# Side-chain replacements in a minibinder against mycobacterial thioredoxin

The target was thioredoxin from Mycobacteriaceae, a small disulfide-reducing protein. Its site comprised a largely nonpolar patch of helices and strands, bordered by an exposed strand edge and the C-terminal helix.

Target sequence: MTTQDITAERFNETIINNEIVLVDFWASWCGPCRAFAPTFAASSEKHPDVVHAKVDTEAEQQLAAAADIRSIPTLMAFKKGKLVFNQAGALPPAALEELVQKVKEFDIDAAMAEQENGQPE

Starting binder, 64 residues: QLFFSKQLELGIKLSAFMIKNAIKEYKKAKKKGASKKELKKIKKIIITLIKNRKMYKRPLKLLQ

Co-folded model of the target and the binder:
């Protein structure tokens, strides 16, 4: 039970109640999505503290539209409920591992504080 | 600058959808007689989503 298939109904709870969530937007007709699935599953086993969620874009068309999904697979990352990464295309295992490490180390509170202070005249 | 600054526009769009769905979930649960504990959990999610959406938006006030 390493990856979670989630619906739009569970999306909010998943994103808000977990510190780090990766989301794989996929569809059953998508060959590259199927090729990426083992890499995503392996990451979920290595990082049990990171939620690895999958969203079927055929089943969740309104969520996919709201997420501006233009091609699949698309990988998103959320930290503390906030979107911090969005990239179309599968990632090789090393790149996905690097992403997880970067998200774990990313200080989103500091980044947001910087944005509020970045309004000089 | 980092991951977050590149995601602001999408965060605004996606958070609007998430808030709308969370409000729908709250209303549905209330109509079905959900416990006060369950309703409080959904309300907390709504509050957090609204807070996050404000953080995606740049400050709109012009002080100068």
């Amino acid at each position: 039970m390493t990856t979670q298939d989630i619906t739009a109904e569970r999306f909010n709870e998943t994103i808000i109640n977990n510190e780090i969530v990766l989301v794989d937007f996929w569809a059953s007709w998508c060959g590259p999505c199927r090729a990426f699935a083992p890499t995503f599953a392996a990451s979920s086993e290595k990082h049990p503290d990171v939620v690895h969620a999958k969203v079927d874009t055929e089943a969740e068309q309104q969520l996919a539209a709201a997420a501006d999904i233009r091609s699949i697979p698309t990988l998103m990352a959320f930290k503390k409920g906030k979107l911090v990464f969005n990239q179309a295309g599968a990632l090789p295992p090393a790149a996905l591992e690097e992403l997880v490490q970067k998200v774990k180390e990313f200080d989103i509170d500091a980044a947001m504080a910087e944005q509020e202070n970045g309004q000089p005249e | 600058q980092l991951f977050f600054s590149k995601q602001l526009e999408l965060g605004i769009k996606l958070s609007a959808f998430m808030i709308k769905n969370a409000i729908k979930e709250y209303k549905k649960a209330k109509k079905k007689g959900a416990s006060k504990k369950e309703l409080k959990k959904i309300k907390k999610i709504i509050i957090t989503l609204i807070k996050n959406r404000k953080m995606y938006k740049r400050p709109l006030k012009l002080l100068q």

All structures and outcomes below were computed, and remain plausible predictions without experimental verification. The binder presented an N-terminal loop and two helices. Each candidate was made from, and compared with, the baseline, meaning the best design up to that point. Target residues are identified as such; all others belong to the binder.

## The first helix and the strand edge

Introducing F3→L/L14→A/E25→H/N52→Q was predicted to impair binding severely. The candidate could not be placed reliably on the target. In the baseline, first-helix L14 sat among target F11, A66, A67 and F78. Alanine would leave this hydrophobic pocket underfilled, a likely cause, although the other replacements may have contributed.

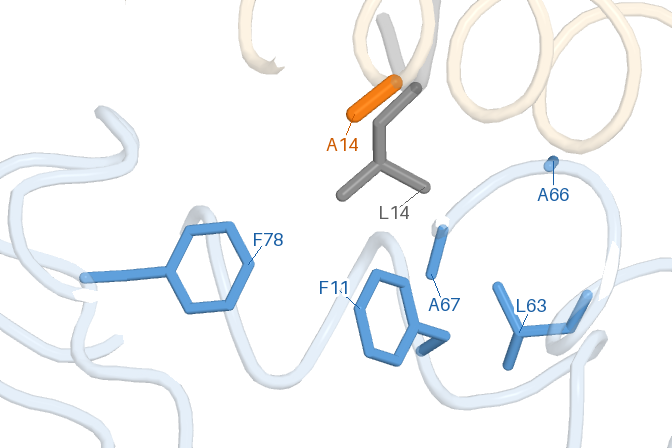
L14→A overlaid on the baseline pose near target F11, A66, A67 and F78, with the old side chain gray, the new one orange and target residues blue. The close-ups each come from a single predicted structure, whose polar contacts are dashed; the text goes by what most predictions agree on, which may be fewer bonds.

According to the prediction, Q7→N/F17→Y bound better and became the baseline. In the first helix, N7 retained target L83 but gave up target V84 and F85, while Y17 kept the phenylalanine's contacts with target Q62, L63 and A66. Elsewhere, F4 left target F106 and E25 left target E9. These contacts did not explain the gain.

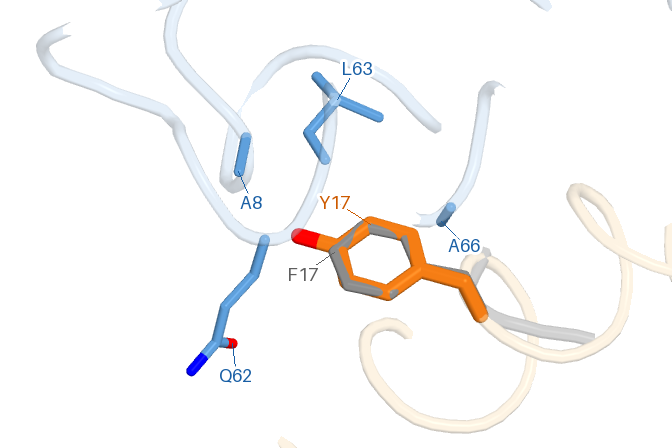
F17→Y beside target A8, Q62, L63 and A66.

Y56→F, in the second helix, was a predicted regression. The ring still lay against target K82, but the hydrogen bond to the backbone of target L83 disappeared. Since only a hydroxyl was removed, that bond to the strand edge probably mattered, although K13 also lost its bond to the target A65 backbone.

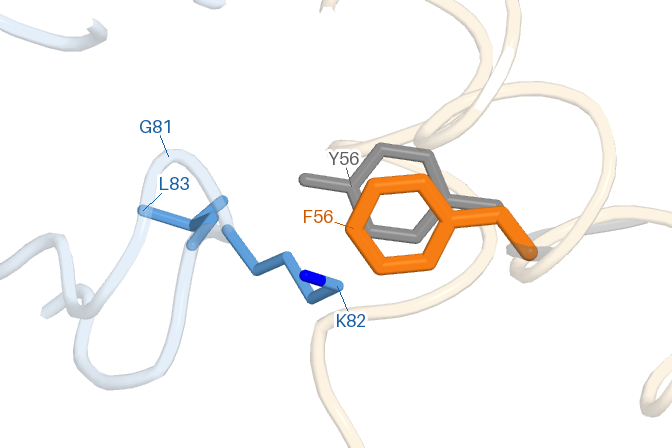
Y56→F beside target G81, K82 and L83.

With Y17→W, the modelled grip was about as tight as before, and tyrosine stayed. The larger ring kept target L63 and A66 and exchanged target Q62 for A8, suggesting room for aromatics of different sizes.

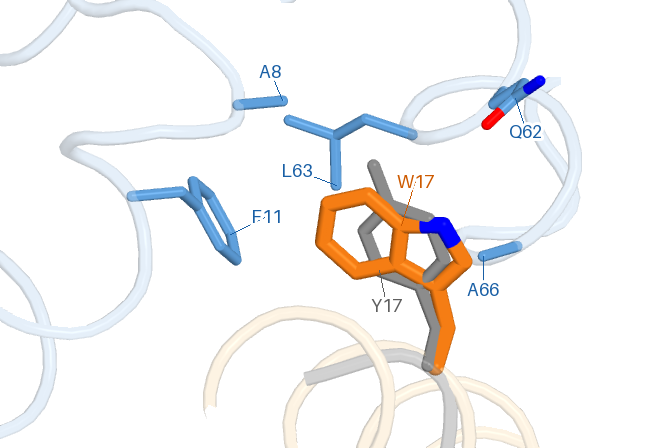
Y17→W beside target A8, F11, Q62, L63 and A66.

Predicted affinity for L10→V/L14→E was severely compromised, and no dependable binding position emerged. L10 had rested against target A67, L83 and N86, next to the L14 pocket. Valine shortened its reach, while glutamate brought a charge to a nonpolar site, where shedding water is costly. Either could have disrupted the interface.

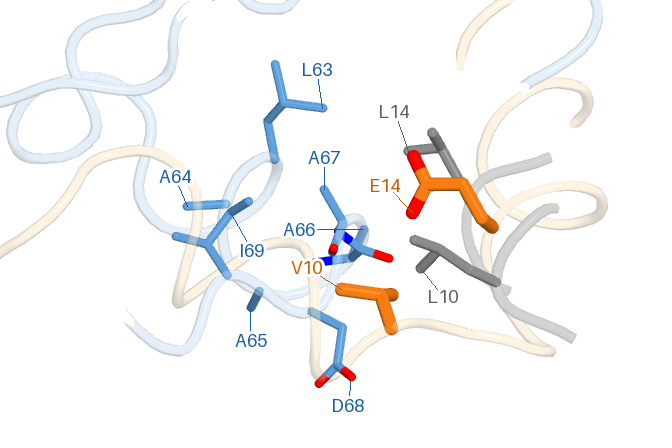
L10→V/L14→E overlaid on the baseline pose near target L63 to I69.

## The target's C-terminal helix and the binder's N-terminal loop

Introducing P59→R improved predicted binding greatly, and the replacement was carried forward. Both residues contacted target Q115. In the loop, F3 gained target F106, while F4 lost target K82 and I108. These shifts hardly explained so large an effect. Proline lacks the backbone NH needed for helical hydrogen bonding, so its removal may have steadied the second helix.

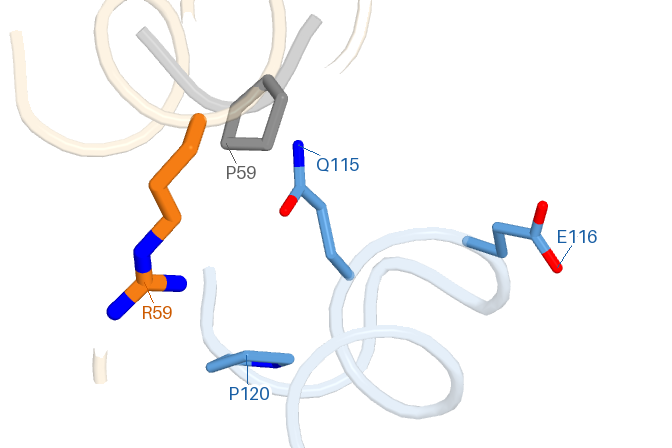
P59→R near target Q115, E116 and P120.

The prediction had F3→M/N7→V/E25→Q/K28→R binding better, and all four replacements entered the baseline. Where F3 had contacted target F106, flexible M3 also reached target V84 and I108 and formed a backbone-to-backbone hydrogen bond with target V84. Nonpolar V7 lay against target L83, V84 and F85, whereas N7 had only grazed the strand. Q25 bonded to the backbone of target E9, and position 28 stayed clear of the target. Closer packing along the strand was a plausible reason, but no replacement could be credited alone.

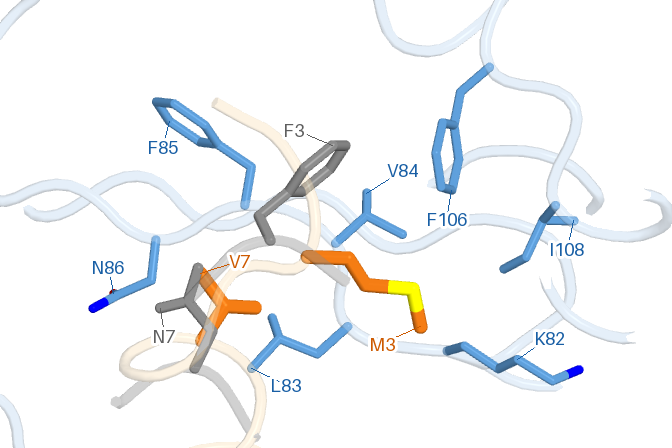
F3→M/N7→V beside target K82 to N86, F106 and I108.

## The first helix and its pocket

Q1→N/K13→M/Y17→V/L62→V represented a setback in computed binding. M13 lost the lysine's salt bridge to target D68 and its contact with target A66. V17 kept only target A66, and L14 drew away from target F11. Position 1 remained marginal, while V62 moved closer to target Q115. Losing the charge pair and the ring's coverage probably outweighed that addition.

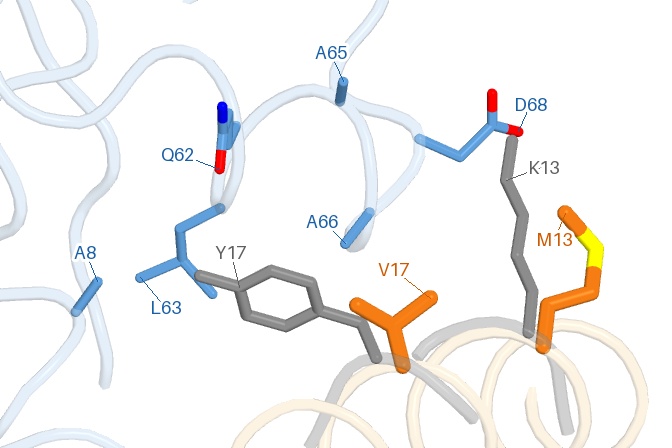
K13→M/Y17→V near target A8, Q62, L63, A65, A66 and D68.

A22→S left the predicted grip essentially unchanged and was not retained. Serine formed a hydrogen bond with target N12, which alanine had only brushed. At the interface margin, such a bond may simply substitute for one to water.

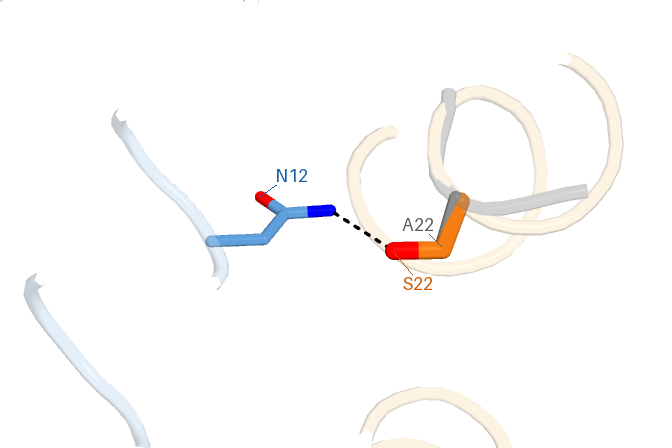
A22→S beside target N12.

For Y17→W, now made on the newer baseline, predicted affinity was about the same. Tryptophan again traded target Q62 for A8 while covering target L63 and A66. The extra ring area had no evident benefit, and Y17 remained.

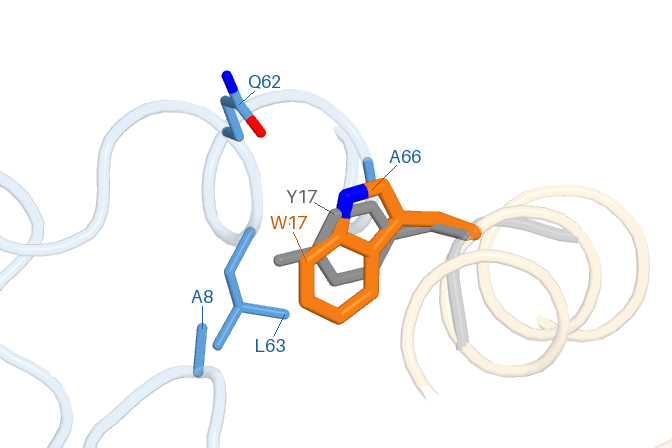
Y17→W beside target A8, Q62, L63 and A66.

When V7→Q/L14→M/N52→E/R59→H was introduced, the computed result was weaker binding. Q7 retained the strand contacts, and M14 exchanged target A66 for M76. In the second helix, E52 lost the asparagine's hydrogen bond to the target G81 backbone, while H59 gained bonds to target Q115 and E116. In the loop, F4 gained contacts, but L2 lost target F85, and M3 lost target F106 and its backbone bond. The new peripheral bonds apparently did not compensate for the losses along the strand.

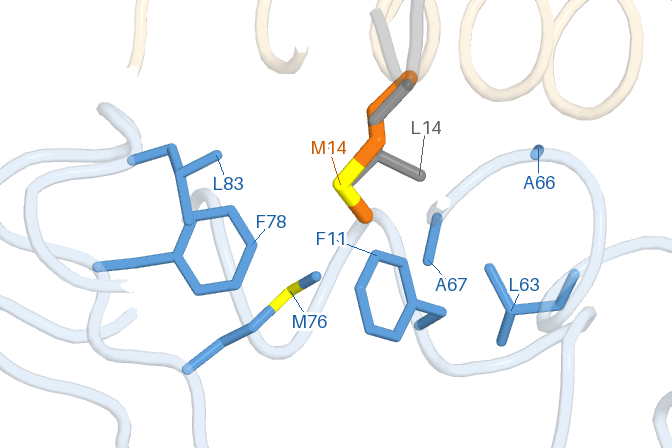
L14→M among target F11, L63, A66, A67, M76, F78 and L83.

L14→R/Y17→L/A22→V/R59→A was predicted to bind far worse, with no trustworthy arrangement of the complex. Arginine's long, charged side chain was a poor match for the pocket that L14 had filled. It was the likeliest cause, though the ring covering target L63 and A66 was also removed.

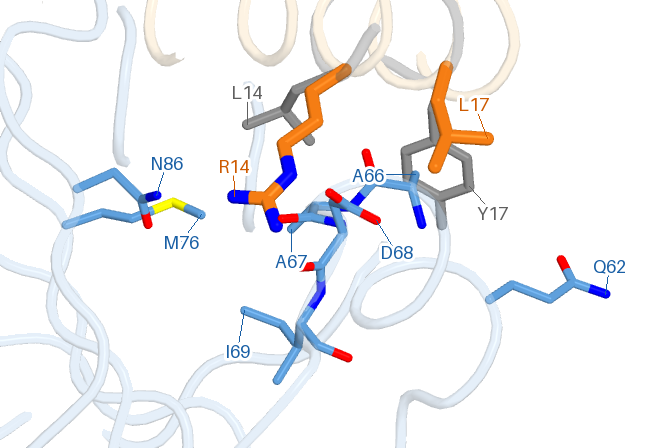
L14→R/Y17→L overlaid on the baseline pose near target Q62, A66, A67, D68, I69, M76 and N86.

## The strand edge and neighboring hydrophobic surfaces

M3→A/N52→D/Y56→F/R58→V was a step back in predicted binding. A3 lost the methionine's contacts, including the backbone bond, and V58 no longer reached target Q115. D52 gained a salt bridge to target K82 but lost the bond to the target G81 backbone; unlike asparagine, its charged side chain cannot donate a hydrogen bond. F56 reached target M112 but again lost the bond to target L83. The salt bridge seemed a poor exchange for these backbone interactions.

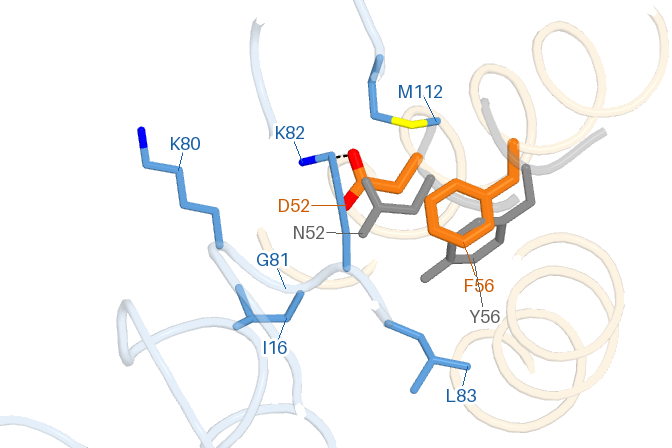
N52→D/Y56→F near target I16, K80 to L83 and M112.

The expected grip of L14→F/N21→M was no tighter or looser, so the baseline stood. F14 kept the leucine's partners and added target L63 and M76, while K13 lost contact with target A66. Position 21 only skimmed target N12 in either form. The pocket appeared to accept a larger hydrophobic residue without rewarding it.

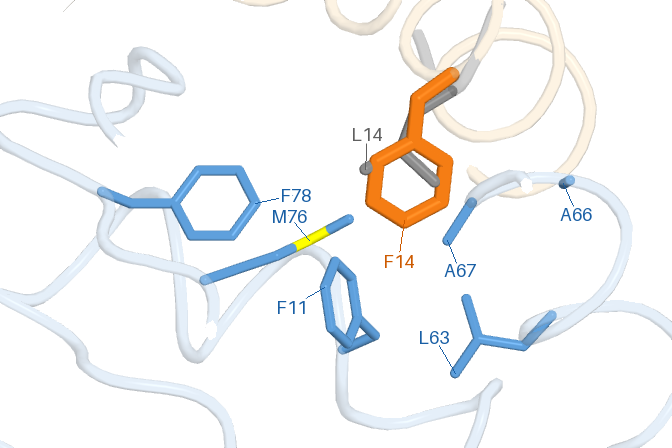
L14→F among target F11, L63, A66, A67, M76 and F78.

Computed affinity for L2→V/G11→E fell sharply. L2 had nestled against target F85, K102, V103 and F106, but V2 made no lasting contact, and M3 lost target V84 and F106. In the first helix, E11 bonded to the backbone of target L83, which glycine had only approached, and R58 gained a salt bridge to target E116. Valine may have been too short to hold the loop, or glutamate's bulk may have displaced it.

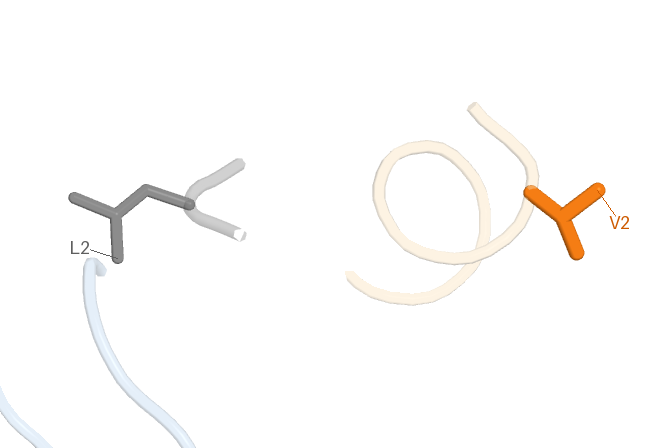
L2→V with the baseline binder overlaid on the new pose, where no target residue is near enough to be drawn.

Introducing L2→G/K13→R/L14→N/L62→N led to a large predicted impairment. G2 let go of the target, and M3 lost its backbone bond and target F106 and I108. Polar N14 made only glancing contact with the pocket. R13 preserved the salt bridge to target D68 and bonded to the target A65 backbone, while position 62 stayed peripheral. Removing the hydrophobic anchors at 2 and 14 probably dominated.

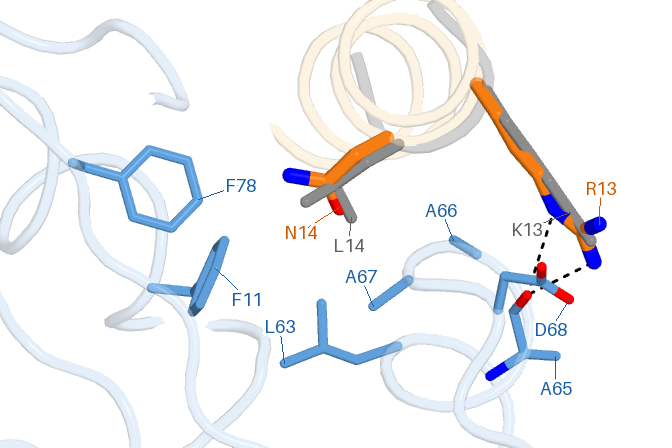
K13→R/L14→N near target F11, L63, A65 to D68 and F78.

According to the prediction, V7→E/R58→M bound much like the baseline, which was kept. E7 preserved the contacts with target L83, V84 and F85 and added a hydrogen bond to the target N86 backbone. M58 loosened the contact with target Q115. Position 7 thus seemed able to accommodate a charge, perhaps because glutamate's carbon stem could still lie along the strand.

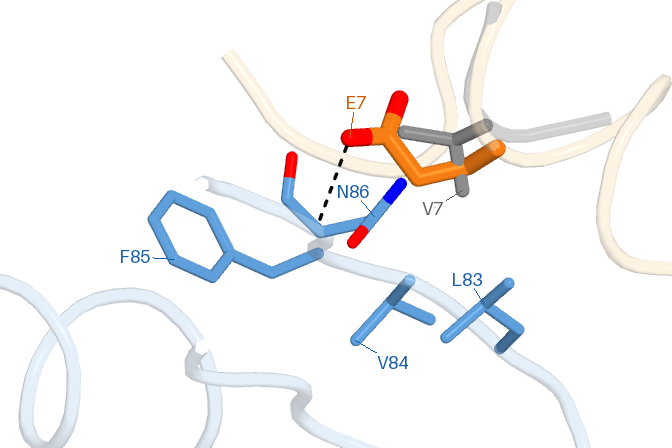
V7→E beside target L83, V84, F85 and N86.

M3→W/M18→V marked a large decline in modelled binding. W3 kept the methionine's interactions, extended to target K82, A111 and M112, and bonded to the target L83 backbone. In the first helix, V18 kept target F11 and the backbone bond to target N12, but lost the packing against target N12 and I15. Short, branched valine, which also suits helices poorly, may have been responsible, though strain from tryptophan could not be excluded.

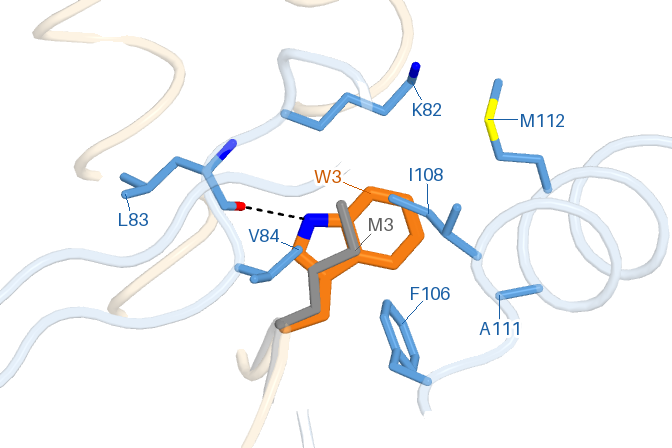
M3→W among target K82, L83, V84, F106, I108, A111 and M112.

With L2→E/L10→E/G11→A/R59→H, the predicted grip was looser. E2 left its hydrophobic patch, and M3 lost target V84 and F106. E10 gave up packing against target A67, M76 and L83, bonded to target N86, and brought its negative charge near target D68. A11 gained contact with target L83, and H59 with target M112 and Q115. Lost hydrophobic burial and charge repulsion plausibly outweighed these gains.

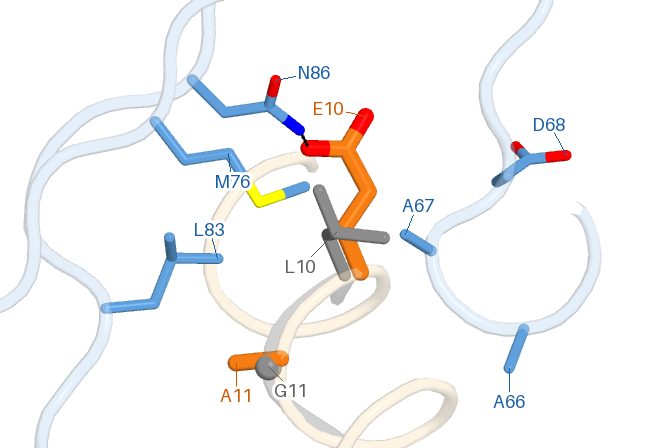
L10→E/G11→A near target A66, A67, D68, M76, L83 and N86.

## The complex as a whole

The best design carried F3→M/Q7→V/F17→Y/E25→Q/K28→R/P59→R. It was predicted to bind far better than the starting binder, with a confidently modelled interface.

Final sequence: QLMFSKVLELGIKLSAYMIKNAIKQYKRAKKKGASKKELKKIKKIIITLIKNRKMYKRRLKLLQ

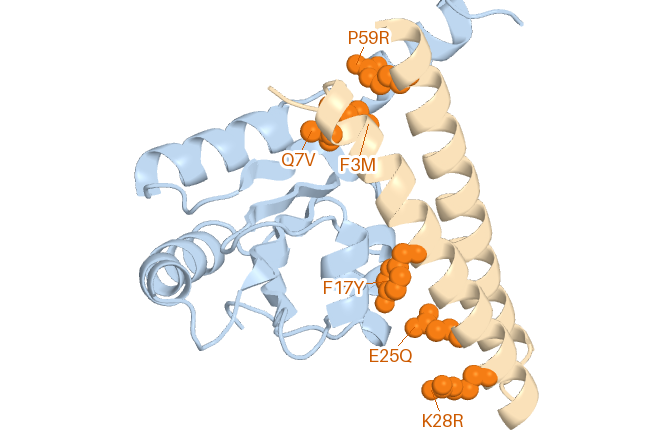
The final complex, with the target pale blue, the binder pale orange and side chains that differ from the start as orange spheres.

## What the target required of a binder

The predictions favored a hydrophobic core built around leucine or phenylalanine at binder position 14, facing target F11 and F78. It was flanked by L10, M18 and an aromatic ring at 17 over target L63 and A66. In the loop, they favored L2 and M3 against target V84, F85 and F106. Second-helix I45, T48 and L49 covered target I16 but were never varied.

The favored polar groups were hydrogen-bond donors facing the target backbone, Y56 to target L83 and N52 to target G81, along with a positive charge at 13 beside target D68. Arginine at 59 was strongly preferred to proline, possibly for the helix's sake. Positions 7 and 22 appeared tolerant.

The predictions argued against removing the Y56 hydroxyl and, from combined replacements only, against small, polar or charged residues at 2 and 14, an acid at 10, and shortening M18. Extra peripheral contacts brought no predicted rescue once these hydrophobic anchors were disturbed.